The target is a PfkB family carbohydrate kinase from Xenorhabdus.

Target sequence: MHRTKSNRIYFNLHLRYKAGIVRNWLSYIHTIRPNRLEAEKISGIKINSIKEAKLVTSWFHEQGVQRVVLSMGADGVYYSELDYVSGHSPAFPVDIVNNTGSGDAMMAGLVHCALAGMDFKESVYFAQRCAALVLSTELIYSLTLSPFDVENLLVLDSYR

Starting minibinder sequence: MEPITLDGVVVIDKKPDDEKEIEEAIKELKEKAKKDGGDIEVEPSPYKNKDKKEFVIPFRIEFN

Modelled complex:
């Protein structure tokens, strides 16, 4: 399958302990955004520090994934783009109001930036802001990978 | 135990003219989902990227 210009597949995950199914799809995935537990179950590597986060993202690259954004909650994200850049981005300090939908917001932010042609590191920063906004509001929000939903987040973010 | 859900988008670099072109763009994805026992849902109206001539086709696969 060619994933260069025509088709780029981005995945957000809702894992239910059957990591084997996800492994069968990794060769089709351009960008994956797992949380720590999901990444551990998929890779078989425990993540106790940034060292293991780096190992896990390298493992995903070996499976064919181009961009990995490993979300670690209050520890922020460890991001990696094959043959380009990797690093740790600390979480935004937020008062958590709503613990639902922040992962969806982060994925929507990543997709928005990819379509806009933004640099990967800048895209991670933007996506973390989207997630922080959802965590800090009372809005029941589900970013089901819609560009319109990301635009609404941009409006809200402009008042911060 | 809740079903396993894979949410994603297919990004294509030109506007599909009709539903048949959308089906062609995601054909391989649908075939793999069926082989793996997943029920796939695709958004009927793909989203347009404001800054580029690329289109996003959201999908969800549930494995029961």
């Amino acid at each position: 399958m060619h994933r260069t210009k025509s088709n780029r597949i981005y995945f957000n995950l809702h894992l239910r302990y059957k990591a084997g199914i996800v492994r069968n799809w990794l060769s089709y995935i351009h960008t994956i955004r797992p949380n720590r537990l999901e990444a551990e179950k998929i890779s078989g590597i425990k993540i106790n520090s940034i060292k293991e986060a780096k190992l896990v993202t390298s493992w995903f690259h070996e499976q064919g994934v181009q961009r990995v954004v490993l979300s670690m909650g209050a520890d922020g994200v460890y991001y990696s783009e094959l043959d380009y850049v990797s690093g740790h981005s600390p979480a935004f300090p937020v008062d958590i109001v709503n613990n639902t939908g922040s992962g969806d917001a982060m994925m929507a932010g990543l997709v928005h930036c990819a379509l806009a042609g933004m640099d990967f590191k800048e895209s991670v920063y933007f996506a973390q802001r989207c997630a922080a906004l959802v965590l800090s509001t009372e809005l029941i929000y589900s970013l089901t990978l819609s560009p319109f939903d990301v635009e609404n987040l941009l409006v809200l973010d402009s008042y911060r | 135990m809740e079903p396993i859900t894979l949410d994603g988008v297919v990004v294509i670099d030109k506007k599909p003219d009709d539903e048949k072109e959308i089906e062609e763009a995601i054909k391989e994805l649908k075939e793999k989902a069926k082989k793996d026992g997943g029920d796939i849902e695709v958004e009927p109206s793909p989203y347009k990227n404001k800054d580029k001539k690329e289109f996003v086709i959201p999908f969800r696969i549930e494995f029961n």

All structures here are computed rather than measured, as is every verdict on whether a substitution strengthens, weakens or maintains binding.

The first design makes the substitutions L29M and K32L in the binder's helix, and its predicted affinity is far lower than that of the starting design. Originally, both residues lie against target W25, while K32 also touches target Y28 and hydrogen-bonds to the backbone of target N24. A leucine side chain cannot supply that bond, but the variant has no reliable placement in which to check this explanation. The starting design remains the incumbent.

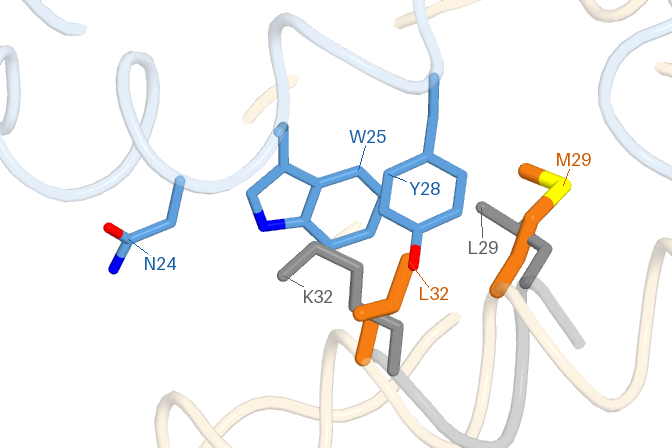
Binder substitutions L29M and K32L, with old side chains in gray, new ones in orange, and target N24, W25 and Y28 in blue. The close-ups each come from a single predicted structure, whose polar contacts are dashed; the text follows the consensus of the predictions, so the two can differ.

N49D, in the binder's third strand, is expected to hurt. The asparagine rests on target L115, whereas the aspartate variant cannot be positioned with confidence. Since the two side chains are similar in size, the likely cost is a negative charge beside a nonpolar surface.

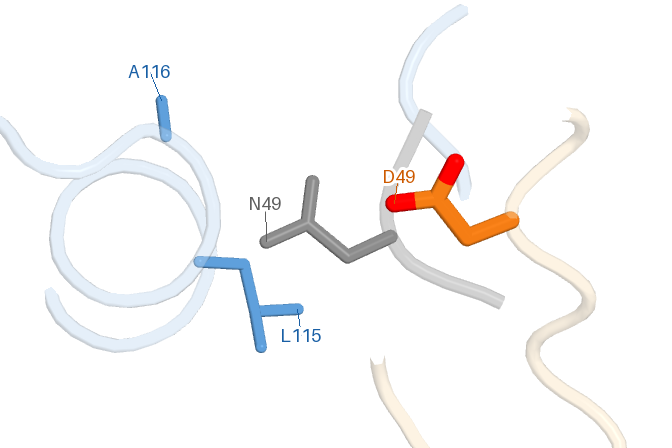
Binder substitution N49D with target L115 and A116.

With F59M and I61Y in the fourth strand, the design is a poorer predicted binder. In the incumbent, F59 covers target I9 and F11, and I61 meets target W25. Removing one aromatic ring and adding a bulky, more polar one nearby may spoil this hydrophobic fit, although the new contacts are uncertain.

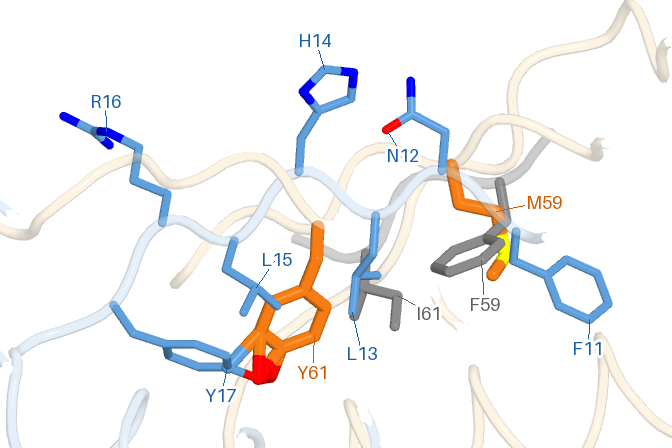
Binder substitutions F59M and I61Y beside the target segment from F11 to Y17.

Combining I4V in the N-terminal loop with N49V in the third strand lowers predicted affinity. The original residues touch target K18 and L115, respectively. No dependable complex emerges for the variant, so the loss cannot be traced to either valine.

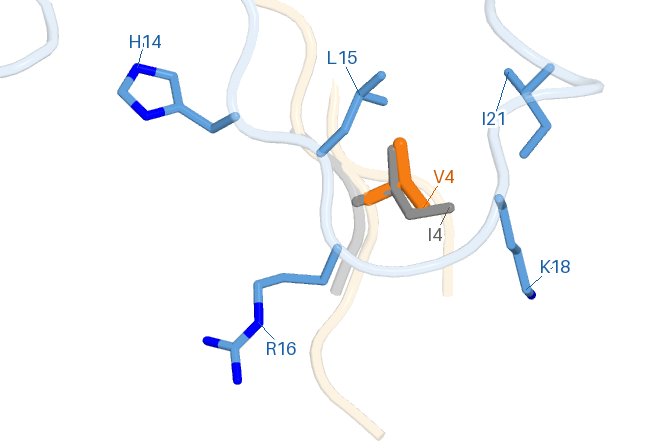
Binder substitution I4V with target H14, L15, R16, K18 and I21.

D36L, in the helix, makes the design far less likely to bind, by the model. The aspartate hydrogen-bonds to target W25, which a leucine side chain cannot do, and the variant finds no convincing position on the target. This suggests that the tryptophan needs a polar partner as well as nonpolar cover.

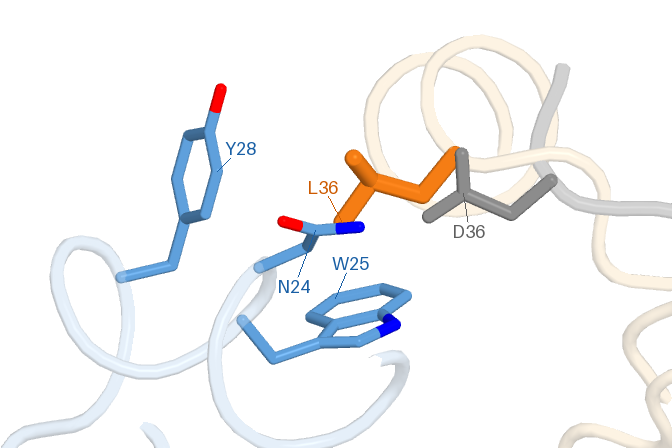
Binder substitution D36L with target N24, W25 and Y28.

When V11I in the first strand accompanies A33Y in the helix, the modelled interface deteriorates. Binder V11 pairs its backbone with target R8 and contacts target Y10 and L115, while binder A33 sits against target W25. Tyrosine may be too large for the alanine's space, but without a trustworthy structure this remains conjecture.

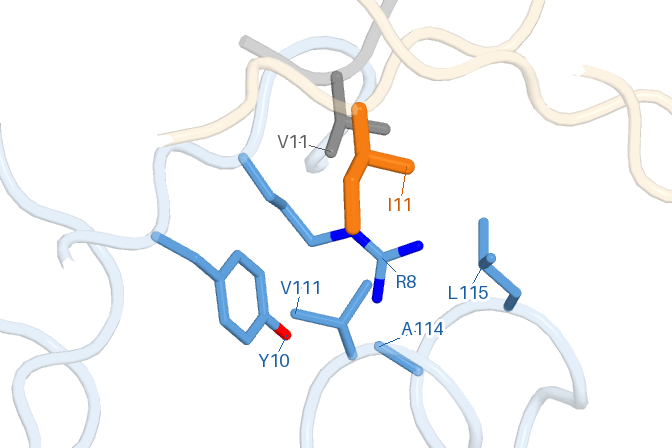
Binder substitution V11I with target R8, Y10, V111, A114 and L115.

The helix substitutions E28R and K32Y together give lower predicted affinity. Binder E28 only grazes target Y28, whereas binder K32 engages target N24, W25 and Y28. The variant's placement is unresolved. Loss of the lysine is a plausible cause, though the arginine could also contribute.

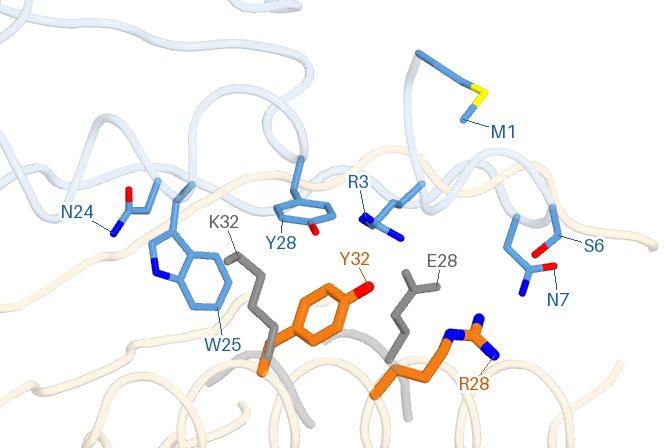
Binder substitutions E28R and K32Y with target residues including N24, W25 and Y28.

Pairing K32Q in the helix with F63V in the C-terminal loop is expected to hurt. The phenylalanine lies against target I21 and W25, so both substitutions alter the surroundings of that tryptophan. Shorter side chains may cover it less well, but the model offers no reliable geometry to confirm this.

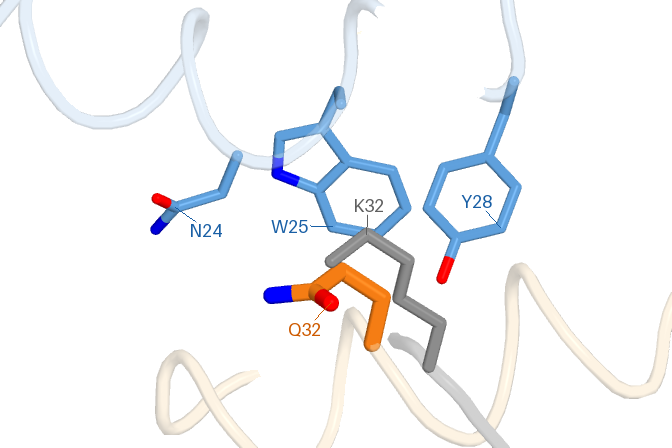
Binder substitution K32Q with target N24, W25 and Y28.

A design carrying L29N and D36W in the helix is a much poorer predicted binder. Target W25 originally receives nonpolar contact from the leucine and a hydrogen bond from the aspartate. The new contacts cannot be established, but asparagine is a poor substitute for the first role, and tryptophan for the second.

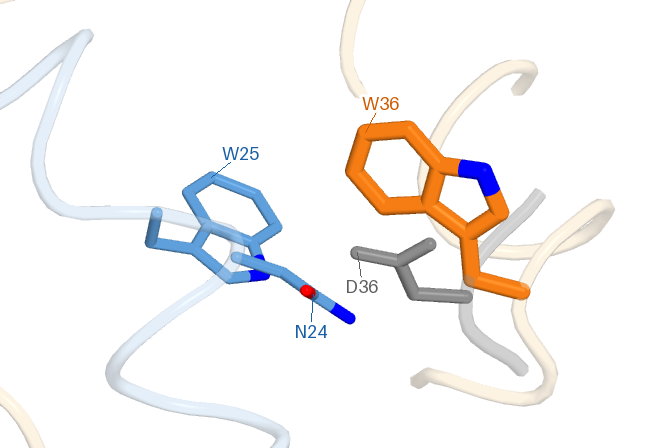
Binder substitution D36W, overlaid on the earlier design's pose, with target N24 and W25.

With K15D in a loop and E28F in the helix, the modelled interface improves. Binder position 15 has no persistent target contact before or after. At position 28, a glancing contact gives way to a phenyl ring against target H2 and Y28, which plausibly explains the gain, although the two substitutions are not tested separately. Elsewhere, binder D7, K14 and Y47 gain contact with target H14, S6 and L115, respectively, while binder L6 and A33 leave target W25. This design becomes the incumbent, carrying both substitutions forward.

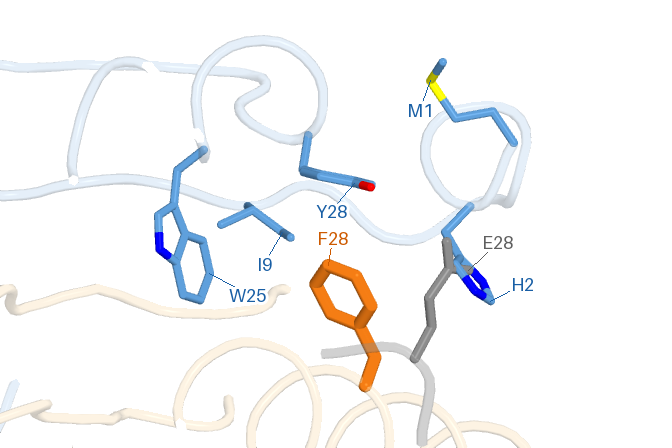
Binder substitution E28F with target M1, H2, I9, W25 and Y28.

M1F at the N-terminus and D7G in the first strand lower predicted affinity. Neither residue at binder position 1 steadily touches the target. Glycine preserves the backbone pairing with target N12 but gives up the aspartate's hydrogen bond and packing with target H14. That loss, perhaps with added strand flexibility, appears to outweigh any relief from removing a negative charge near target D104.

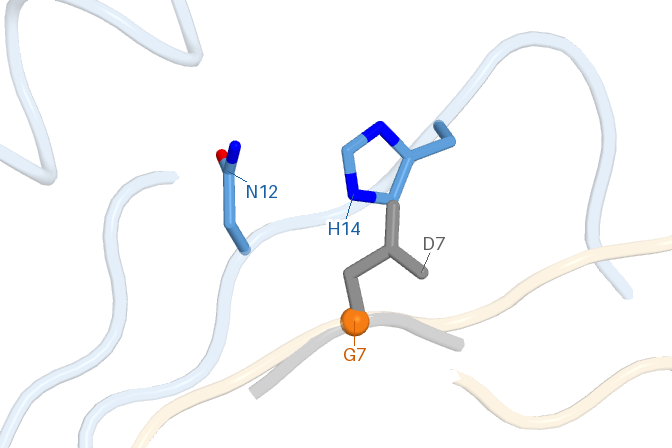
Binder substitution D7G with target N12 and H14.

I4L, in the N-terminal loop, yields a poorer predicted binder. Leucine keeps the contacts with target L15 and K18 and adds target I21, so the local contacts do not explain the result. The cost may lie farther away: despite some gains elsewhere, binder L6, D7 and L29 lose their packing against target L15, H14 and W25, respectively.

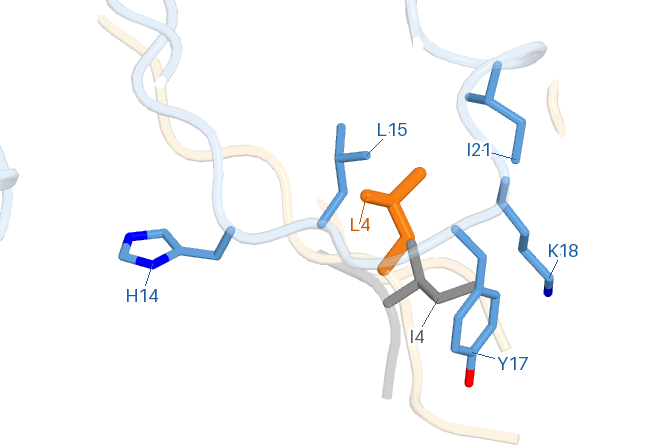
Binder substitution I4L with target H14, L15, Y17, K18 and I21.

Introducing I4D in the same loop with S45R in the third strand is expected to help. The aspartate stays against target L15 and K18 and hydrogen-bonds to the backbone of target R16, Y17 and K18. A carboxylate is well suited to gathering a loop's backbone NH groups, something no aliphatic side chain can do. Binder T5 also gains backbone pairing with target H14, and binder L6 returns to target W25. Position 45 makes no lasting contact in either design, so D4 is the likelier contributor, but both substitutions pass into the new incumbent.

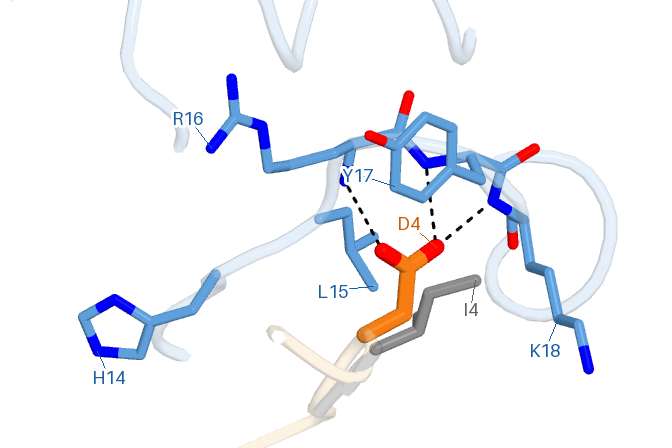
Binder substitution I4D with target H14, L15, R16, Y17 and K18.

For T5R and V11I, both in the first strand, predicted affinity is higher. Arginine retains the backbone pairing with target H14, adds a hydrogen bond and packing with that histidine, and forms a salt bridge with target D104. Isoleucine keeps the valine's interactions with target R8, Y10 and L115 and now also presses against R8. Either could account for the gain, which comes despite a lost salt bridge between binder E2 and target R16. Both are kept.

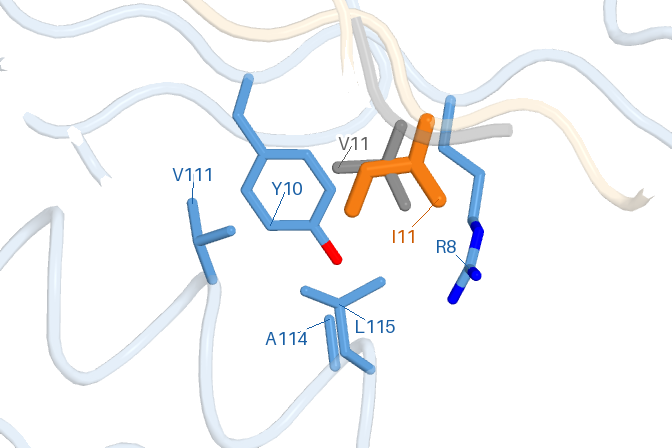
Binder substitution V11I with target R8, Y10, V111, A114 and L115.

The neighbouring strand substitutions R5I and L6I leave predicted affinity essentially unchanged. Binder I5 still pairs with and lies against target H14, but lacks the arginine's additional hydrogen bond and its salt bridge. Binder I6 keeps target F11 while exchanging target L15 and W25 for L13. Either the arginine's polar contacts matter little or the new packing compensates for them. The incumbent retains R5 and L6.

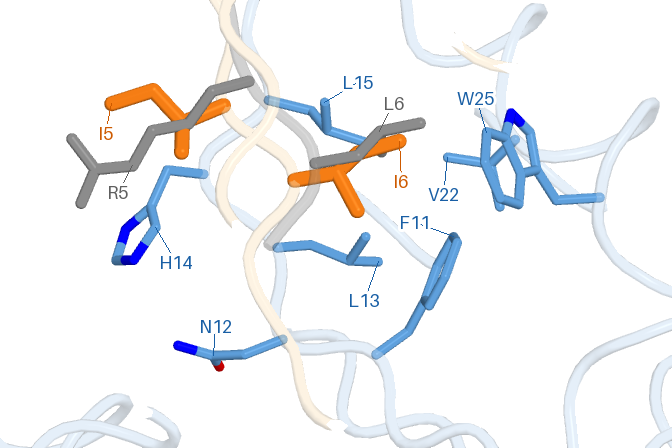
Binder substitutions R5I and L6I with target residues including F11, L13, H14, L15 and W25.

After V10D in the first strand, the modelled interface deteriorates sharply. Valine rests on target I9, whereas aspartate has no stable partner, and the binder adopts a different pose. Position 10 lies between binder residues that pair with the target's backbone, so the cost of burying a charge here may undo that arrangement.

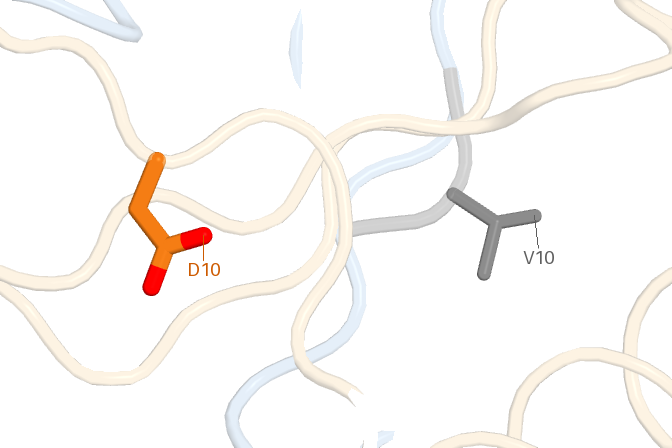
Binder substitution V10D, with the earlier binder superimposed on the variant's pose.

N49V alone, in the third strand, makes the design more likely to bind, by the model. The asparagine's hydrogen bond to the backbone of target L115 is replaced by packing against target H112, L115 and A116. Binder E54 also gains contact with target L115 while losing its salt bridge to target R8. A small hydrophobic residue seems to suit this patch, consistent with the poorer result for aspartate. The earlier loss with I4V and N49V may therefore reflect I4V or the different background. V49 joins the incumbent.

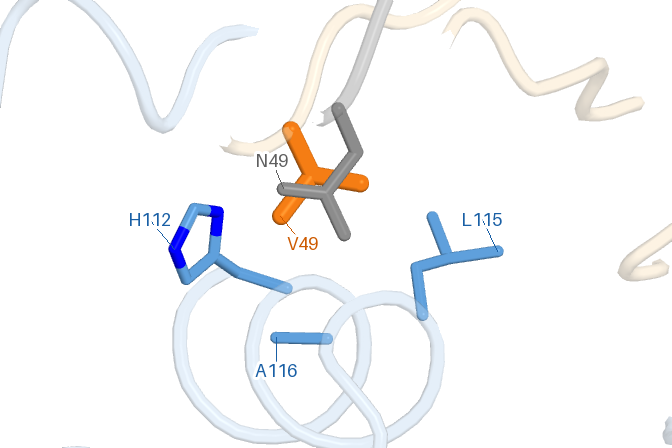
Binder substitution N49V with target H112, L115 and A116, the earlier binder superimposed on the variant's pose.

L29A in the helix and F63M in the C-terminal loop are together expected to hurt considerably. Alanine scarcely reaches target W25, on which the leucine rests, while methionine maintains the contact with target I21. The binder shifts, separating its D13 from target R8 and its V49 from target A116. Reduced cover of the tryptophan is a reasonable explanation, though F63M may share responsibility.

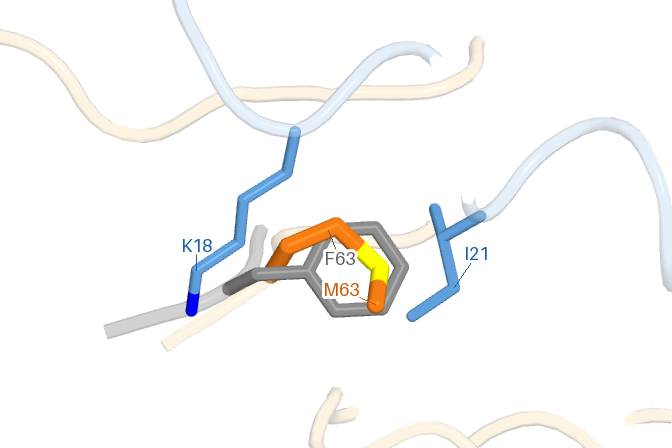
Binder substitution F63M with target K18 and I21.

With G8F in the first strand and E21S in the helix, predicted affinity is much lower. The glycine only brushes target Y10, F11 and F148, and the glutamate's marginal contact with target N7 disappears with serine. Phenylalanine reaches target W25, but the binder is displaced, its D13 losing target R8 and its V49 losing target A116. The paired strands may simply leave too little room for a ring at position 8.

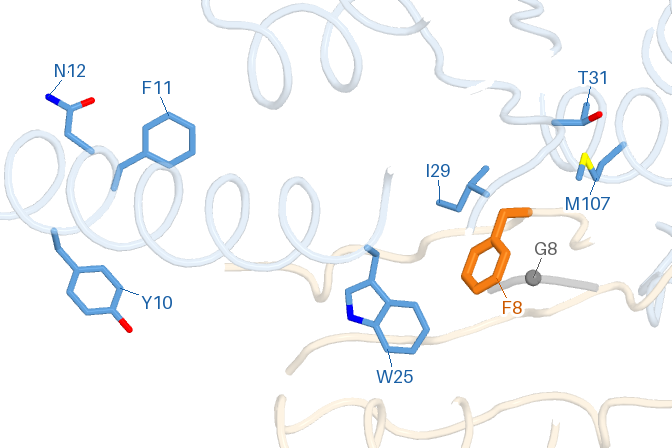
Binder substitution G8F with target residues including Y10, F11, N12 and W25.

The best design overall carries I4D, T5R, V11I, K15D, E28F, S45R and N49V. It is a far better predicted binder than the starting design, and its interface is modelled with confidence.

Final sequence: MEPDRLDGVVIIDKDPDDEKEIEEAIKFLKEKAKKDGGDIEVEPRPYKVKDKKEFVIPFRIEFN

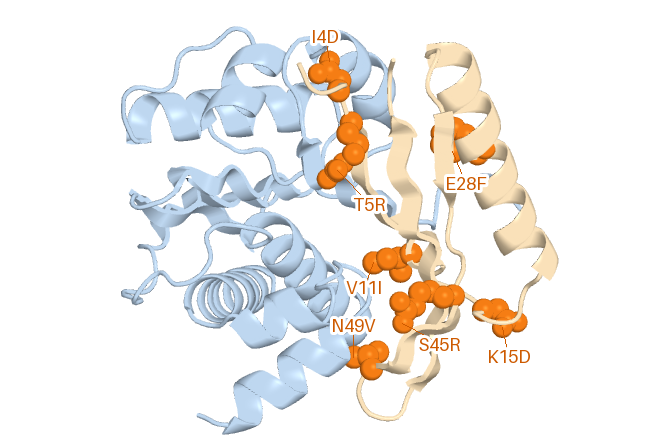
The whole final complex, with the target in pale blue, the binder in pale orange, and side chains that differ from the start as orange spheres.

The predictions favor a binder whose first strand pairs with the target, joining the backbones of binder positions 5, 7, 9 and 11 to target H14, N12, Y10 and R8. Along this strand, they favor aliphatic residues at 6, 9, 10 and 11, glycine at 8, and an aspartate at 7 that hydrogen-bonds to target H14. Position 5 appears more tolerant, and its salt bridge does not persist in the final model. Just before the strand, aspartate at 4 suits the backbone of target R16 to K18.

Around target W25, the favored binder supplies nonpolar contact from L29 and I61, the long side chain of K32, and a hydrogen bond from D36. Binder F28, F59 and F63 extend this surface with aromatic rings on target Y28, F11 and I21, respectively, though their individual contributions are not isolated. At the patch formed by target H112, L115 and A116, the predictions prefer valine at binder position 49, with binder Y47 and V56 also lying against L115.

The predictions most directly disfavor a negative charge at binder position 10 or 49, and leucine at 4 or 36. Paired substitutions also caution against shrinking L29, replacing K32, or putting large rings at 8 and 33.